The target is the alpha subunit of DNA-directed RNA polymerase from Sphingobacterium, possibly just one domain of it: MNPSEIISKLKELQARGEHMVSISELLDFIQRRNEELLYGVDLFNERFSLDPQLVTLLNDHGINTVGDLCSKSITDLLRIKSFGKRRGYQIYDFLRQFNLKLAP

The starting binder is a nanobody, numbered sequentially along its chain rather than by an antibody scheme: QVQLVESGGGLVRTGGSLRLSCAASGSISGDSNFKWYRQAPGLQREWIATINSRGQTLYASSVEGRFTGSRENEETVYLYLNNLEPEDTAVYYCEVSFYYSPPRYWGQGTQVTVSS

The two are predicted to dock like this:
């Protein structure tokens, strides 16, 4: 059962309003499981479509895993030399593929 | 559980070279990254290099061009340290991480000391 199928099913159930259990509670559970599966994964991963130069820049600043990345806000990343808005959009698009986001 | 043994450290003069080795006990799947870190006294652990399951490498900007990582097989990686500077003095650690698993910190490290 992959994360996107789970999310799609939960959204369908939420739209029908058929449950004694909150759809928000189920989505939170699935999100935590998704995080448990992904947070330890190295950003230098052939299954990811991240630019190696971007990964090197992140690694140079102690950001090595998906979890490390998610612990940062966009403001934190923009303080990194050579990290501009374009690289911010690349990170945002990457995290969105996994239903993940930067810290507030 | 995997255990790692780093070796090859020592005392070397500025401009010298060393080869570090990291050997893992037990079987390692092909979906793993070996990482090299170093830690000088009083400083945070610093990422140096990553070698993925296909032998591709990334290097920290501080060592790119001077250090070369290679993967002998699934259980063994090397780090070639060239043109060493006193600032490279640290304990060097090897770590293996698996896709979809938390990273692990293994071994006690190997000391590299670069004298001027």
């Amino acid at each position: 059962m992959n994360p996107s199928e789970i999310i799609s099913k939960l959204k369908e159930l939420q739209a029908r309003g058929e449950h004694m259990v909150s759809i928000s509670e189920l989505l939170d559970f699935i999100q935590r499981r998704n995080e448990e599966l992904l947070y330890g994964v190295d950003l230098f991963n052939e299954r990811f479509s991240l630019d190696p130069q971007l990964v090197t820049l992140l690694n140079d600043h102690g950001i090595n895993t998906v979890g490390d990345l998610c612990s940062k806000s966009i403001t934190d990343l923009l303080r990194i030399k050579s990290f501009g808005k374009r690289r911010g959009y690349q990170i945002y698009d990457f995290l969105r593929q996994f239903n993940l986001k930067l810290a507030p | 559980q995997v255990q790692l043994v780093e070796s090859g450290g020592g005392l070397v003069r500025t401009g010298g070279s060393l080869r570090l080795s990291c050997a893992a006990s037990g079987s390692i799947s092909g979906d793993s990254n070996f990482k090299w870190y170093r830690q000088a006294p009083g400083l945070q652990r610093e990422w140096i290099a990553t070698i993925n399951s296909r032998g591709q490498t990334l290097y920290a900007s501080s060592v790119e061009g001077r250090f070369t990582g290679s993967r002998e097989n699934e259980e063994t990686v090397y780090l070639y340290l060239n043109n060493l500077e006193p600032e490279d003095t640290a304990v060097y650690y090897c770590e293996v991480s698996f896709y979809y698993s938390p990273p692990r910190y293994w071994g006690q490290g190997t000391q590299v000391t670069v004298s001027s």

The site centres on a target loop running from Val41 to Phe48, flanked by helices carrying Leu37, Leu38, Val55 and Asn59. At the start, binder Asp31, Lys35 and Arg54 form salt bridges with target Arg47, Asp42 and Glu46, respectively, while the binder's CDR2 gathers around target Phe44. Every structure and outcome here comes from computation, with no assay behind it. Each variant edits the binder's parent sequence, the best design so far, and is compared with it.

What happens with Gln56→Phe and Tyr59→His in CDR2, plus Pro103→Trp in CDR3? Together they are predicted to be helpful, and all are carried forward. Positions 56 and 59 still only graze target Phe44 and Thr56, and 103 has no steady contact. Binder framework residue Trp47 gains contact with target Thr56 and Asp60, so the benefit may be indirect.

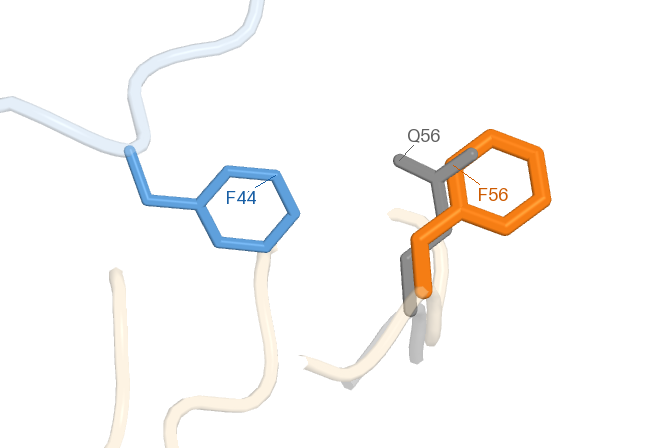
Gln56→Phe beside target Phe44, with the old side chain gray, the new one orange and target residues blue. Each close-up shows one of several predicted models, with close polar atoms joined by dashes; the text follows the consensus of the predictions, so the two can differ.

How about Arg54→His in CDR2 with Tyr99→Trp in CDR3? The pair is predicted to be harmless but no improvement, so the parent sequence stays. His54 trades the salt bridge to target Glu46 for simple packing, while Trp99 extends beyond target Asn45 to Val41, Arg47 and Phe48. Loss and gain may cancel.

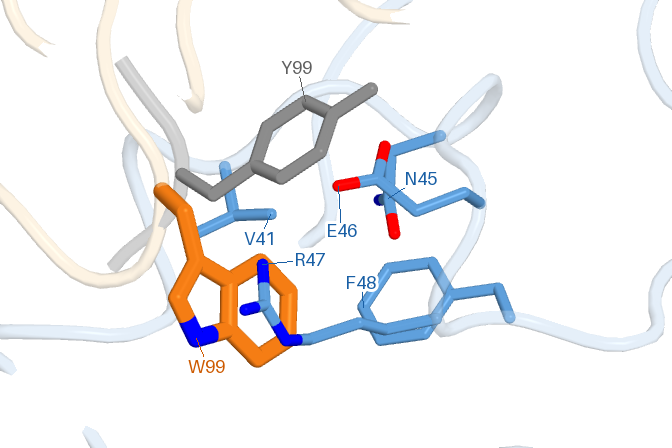
Tyr99→Trp with target Val41, Asn45, Glu46, Arg47 and Phe48.

And if Arg54→His comes with Tyr100→Leu in CDR3? This variant is expected to enhance affinity and becomes the parent sequence. His54 now hydrogen-bonds to target Glu46 as well as resting against it. Leu100 settles onto target Leu37 and Leu38, which tyrosine only brushed, plausibly because a branched aliphatic chain suits that greasy surface. Binder Lys35 also reaches target Asn59 and Asn64. Neither edit can take sole credit.

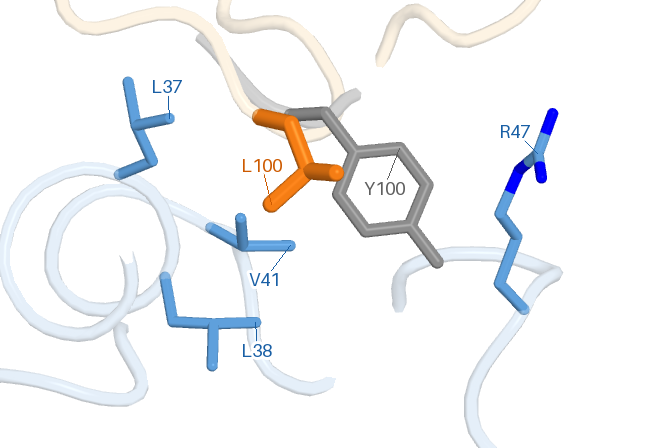
Tyr100→Leu with target Leu37, Leu38, Val41 and Arg47.

What does Tyr99→Trp do alone in this background? It is predicted to be harmful and is dropped. Tyr99 lies against target Val41, Asn45, Arg47 and Phe48, but the variant docks differently, with Trp99 meeting target His61, Ile63, Lys72, Asp76 and Ile80. Tryptophan was tolerated beside binder Tyr100, so its fit seems to depend on its neighbour.

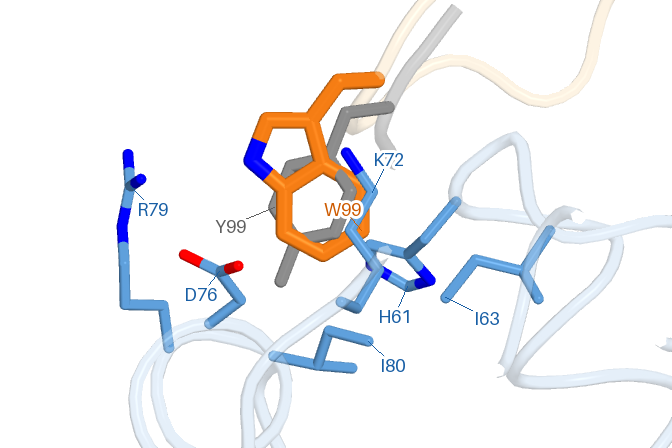
Tyr99→Trp, with the old binder laid onto the new pose, near target His61, Ile63, Lys72, Asp76 and Ile80.

Does Asp31→Glu in CDR1 make a difference? It is expected to reduce affinity sharply, and no reliable pose emerges. Asp31 pairs with target Arg47 while sitting close to the like charge of target Glu46. An extra methylene may upset that balance even though the charge is unchanged.

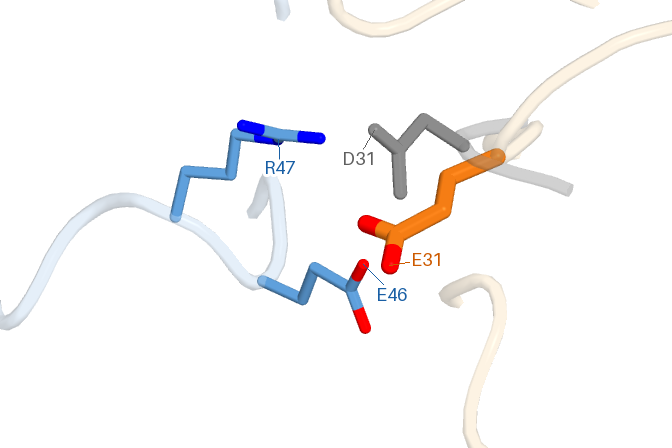
Asp31→Glu, laid onto the earlier design's pose, with target Glu46 and Arg47.

What of Lys35→Ser in CDR1, Leu58→Thr in CDR2 and Phe98→Tyr in CDR3? The set is predicted to be very harmful, leaving the binder's placement uncertain. Serine cannot reproduce lysine's salt bridge to target Asp42, and threonine offers less hydrophobic surface to target Phe44, Pro52 and Val55. Binder Phe98 only skimmed target Val41, so the other edits are likelier culprits.

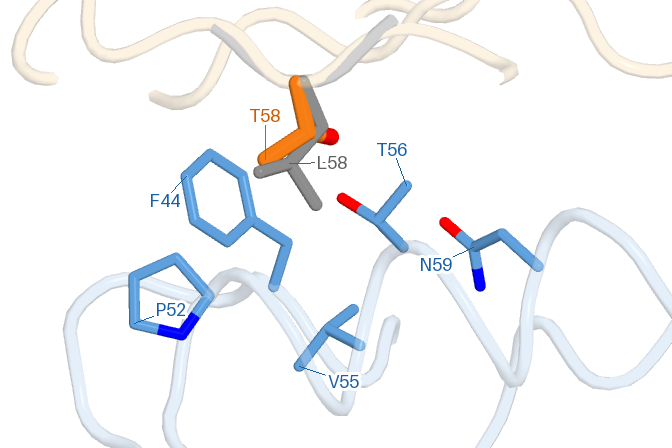
Leu58→Thr, laid onto the earlier design's pose, with target Phe44, Pro52 and Val55.

Where does Asn33→Thr in CDR1 lead? This single edit is predicted to be helpful and joins the parent sequence. Asparagine hydrogen-bonded to target Asp42 and the backbone of target Phe44; threonine keeps only the packing against Asp42. Meanwhile binder Thr50 gains a hydrogen bond to target Asn59. The shorter side chain may let its neighbours seat better.

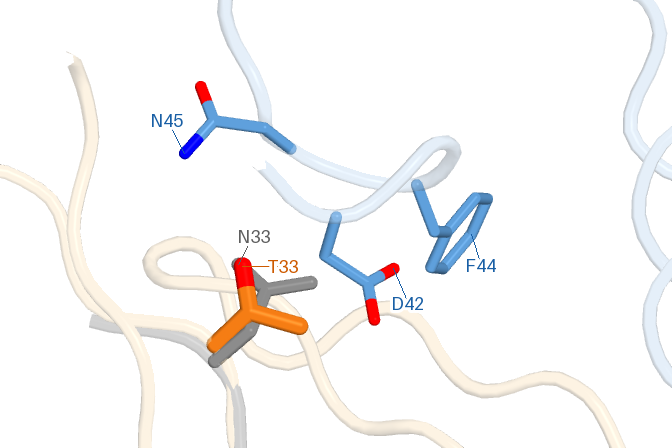
Asn33→Thr with target Asp42, Phe44 and Asn45.

Now what about Thr50→Ala and Asn52→Asp, both in CDR2? They are expected to reduce affinity greatly. Both positions still touch target Phe44, but alanine loses the hydrogen bond to target Asn59, and aspartate brings negative charge near target Glu46. Binder Phe56 and Lys35 also slip from target Phe44 and Asn64. A new salt bridge from binder Arg104 to target Asp42 apparently cannot compensate.

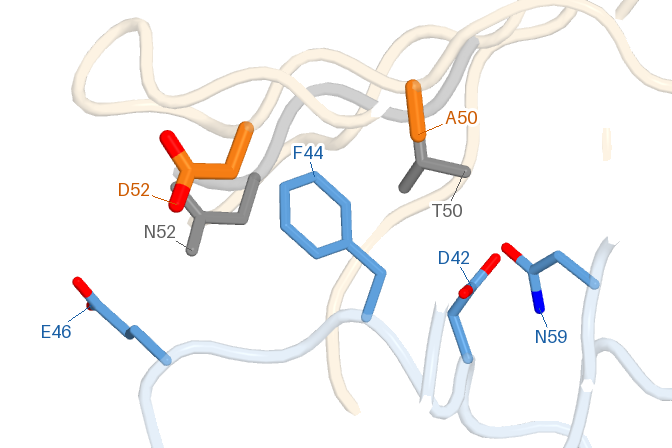
Thr50→Ala and Asn52→Asp with target Asp42, Phe44, Glu46 and Asn59.

Does Pro102→Ala in CDR3 matter? It is predicted to be harmless, with no gain, and is not kept. Proline rests on target Leu37, whereas alanine hardly reaches it, suggesting that this contact contributes little.

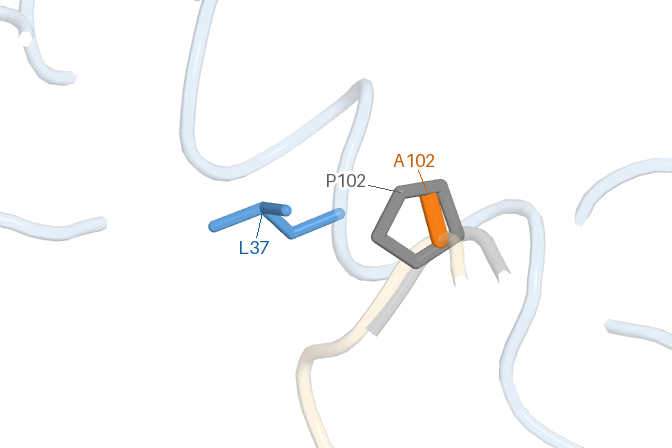
Pro102→Ala with target Leu37.

How do Thr33→Ile and Asn52→Leu fare? The prediction is that they are very harmful, with no dependable pose. The parent's residues lie against target Asp42 and Phe44, respectively. Larger, nonpolar replacements may crowd a loop that presents acidic side chains alongside its aromatic ring.

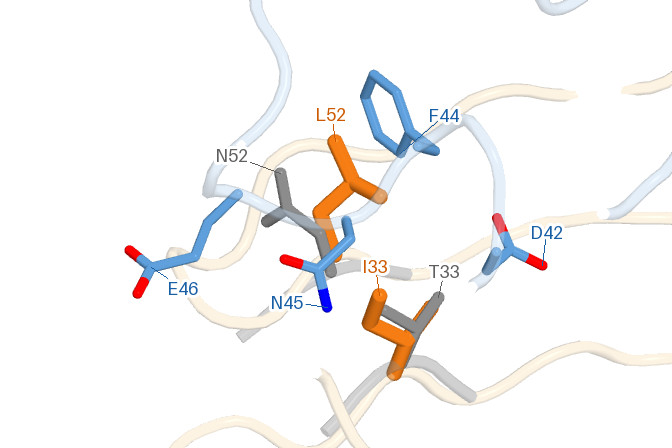
Thr33→Ile and Asn52→Leu, laid onto the earlier design's pose, with target Asp42, Phe44, Asn45 and Glu46.

What if Asn52→Phe is paired with Phe56→Tyr? A large drop in affinity is expected, and the complex cannot be placed with confidence. Both original residues contact target Phe44. A ring at 52 may not fit, or a hydroxyl at 56 may be unwelcome; the pair cannot separate these possibilities.

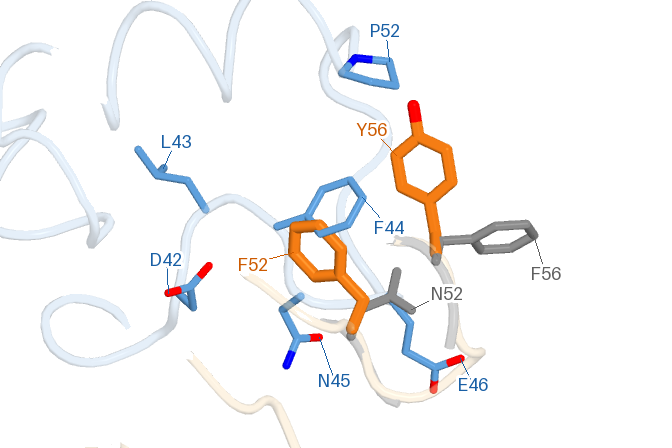
Asn52→Phe and Phe56→Tyr, laid onto the earlier design's pose, with target Asp42, Phe44 and Glu46.

What follows from Asp31→Val, Ser53→Arg and Tyr99→Leu, one in each CDR? They are predicted to be severely harmful, and the pose is unresolved. Valine cannot form the salt bridge to target Arg47, and leucine lacks the broad ring that spanned target Val41, Asn45, Arg47 and Phe48. Arginine might complement target Glu46, which serine lightly touched, but any benefit is hidden.

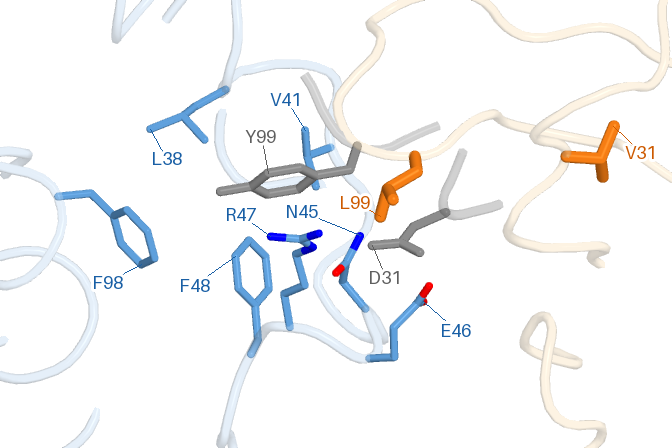
Tyr99→Leu and Asp31→Val with target Val41, Asn45, Glu46, Arg47 and Phe48.

And Asn52→Ser with Leu100→Pro? This variant is expected to reduce affinity steeply and yields no trustworthy pose. Serine offers less surface to target Phe44, while proline removes the leucine covering target Leu37 and Leu38 and may distort CDR3. Either could be responsible.

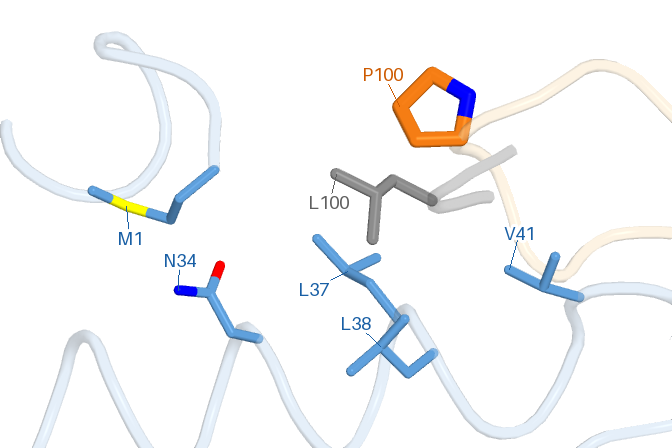
Leu100→Pro, laid onto the earlier design's pose, with target Leu37, Leu38 and Val41.

What do Lys35→Tyr and Tyr99→Phe bring? They are predicted to be strongly harmful. Tyr35 hydrogen-bonds to target Asp42 but forfeits lysine's salt bridge and its bonds to target Asn59 and Asn64. Phe99 no longer reaches target Phe48, and binder Thr50 and Leu100 lose target Asn59 and Leu38. The interface seems to loosen on both sides of the target loop.

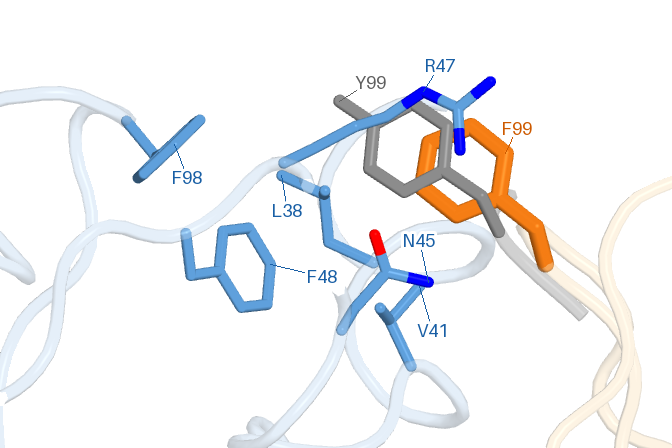
Tyr99→Phe with target Val41, Asn45, Arg47 and Phe48.

How does the binder take Gly30→Ser in CDR1 with Tyr99→Leu and Leu100→Tyr? Affinity is expected to fall a long way. Position 30 makes no steady contact in either form. Leu99 loses target Asn45 and Phe48, and Tyr100 only grazes target Leu37 and Arg47. The salt bridge from binder Asp31 to target Arg47 also goes, suggesting that the order of ring and leucine matters.

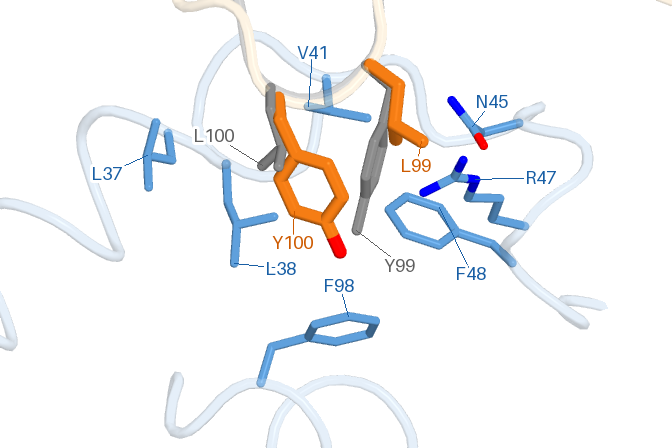
Tyr99→Leu and Leu100→Tyr with target Leu37, Leu38, Val41, Asn45, Arg47 and Phe48.

What about Thr57→Ser and Leu58→Phe in CDR2? These are predicted to be very harmful. Ser57 loses a faint contact with target Phe44, and Phe58 keeps target Phe44 and Pro52 but misses Val55. Binder Asn52 and Phe56 also leave target Phe44, and Thr50 loses its hydrogen bond, as though the larger ring displaces CDR2.

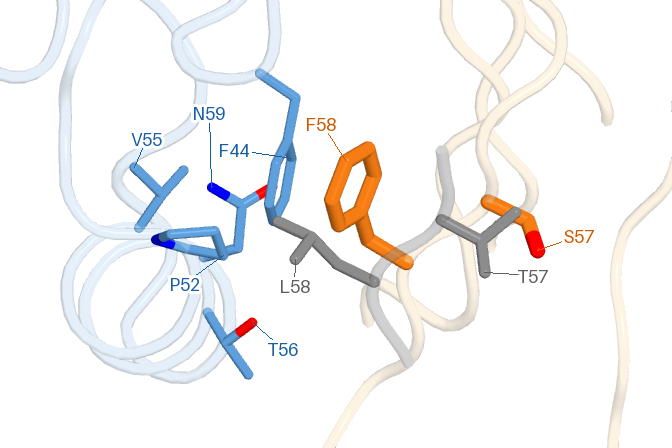
Leu58→Phe and Thr57→Ser with target Phe44, Pro52, Val55 and Asn59.

What comes of Leu58→Ile with Pro102→Met? The pair is expected to enhance affinity and is carried forward. Isoleucine retains leucine's contacts with target Phe44, Pro52 and Val55, while methionine meets target Glu36 in place of Leu37. A subtly better fit at 58 or longer reach at 102 could explain the gain.

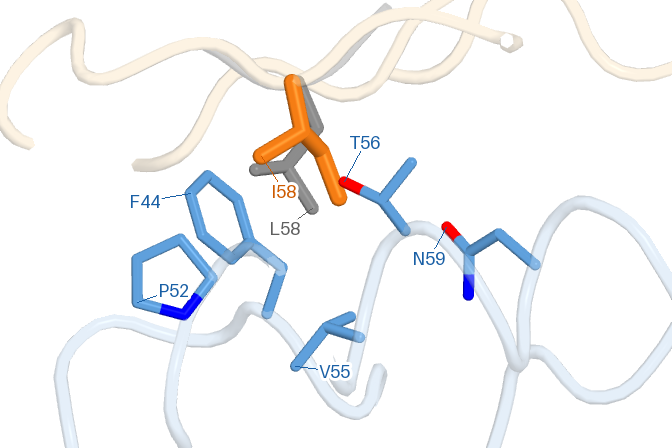
Leu58→Ile with target Phe44, Pro52 and Val55.

How do Asn52→Phe and the CDR3 edits Ser97→Thr and Ser101→Tyr turn out? They are predicted to be highly harmful, with no convincing pose. Asn52 rested against target Phe44, while Ser97 skimmed target Asp42 and Ser101 skimmed Leu37 and Gly40. Every edit adds bulk, so crowding is plausible, though unproven.

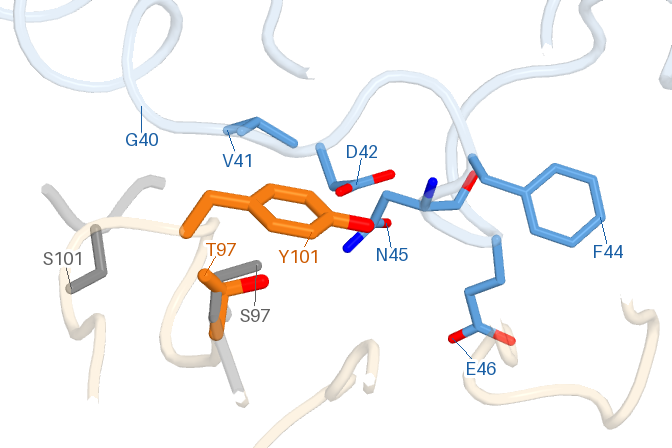
Ser101→Tyr and Ser97→Thr, laid onto the earlier design's pose, with target Gly40, Val41 and Asp42.

The best design carries Asn33→Thr, Arg54→His, Gln56→Phe, Leu58→Ile, Tyr59→His, Tyr100→Leu, Pro102→Met and Pro103→Trp. It has a confidently modelled interface and is predicted to bind far better than the start: QVQLVESGGGLVRTGGSLRLSCAASGSISGDSTFKWYRQAPGLQREWIATINSHGFTIHASSVEGRFTGSRENEETVYLYLNNLEPEDTAVYYCEVSFYLSMWRYWGQGTQVTVSS

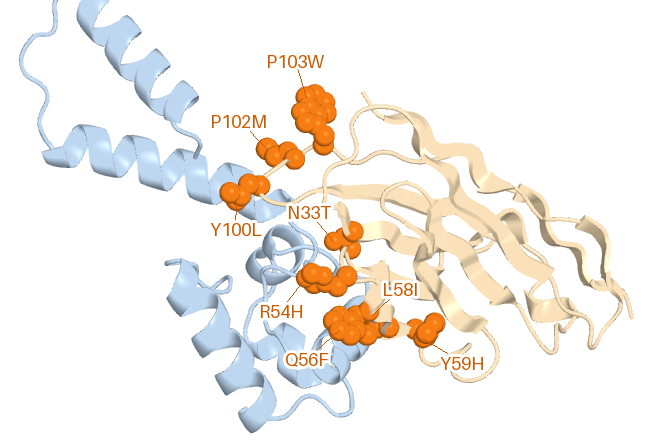
The final complex, target pale blue and binder pale orange, with side chains that differ from the start as orange spheres.

What, then, does this target want? The predictions favor a binder that surrounds target Phe44 with Thr50, Asn52, Phe56 and a branched aliphatic residue at 58 that also reaches target Pro52 and Val55. In CDR3 they favor tyrosine at 99 against target Val41, Asn45, Arg47 and Phe48, followed by leucine on target Leu37 and Leu38, with more freedom at 102. The favored polar partners are the short Asp31 for target Arg47, the long Lys35 for target Asp42, Asn59 and Asn64, a compact Thr33 beside target Asp42, and Ser53 and His54 for target Glu46. Binder framework residues Trp47 and Ser61 complete the interface around target Asp60.

The predictions argue against glutamate at 31 and against tryptophan at 99 beside Leu100. They also discourage replacing Asn52 or Lys35, shrinking Tyr99, or putting a ring or polar group at 58, although those changes were only seen alongside other edits.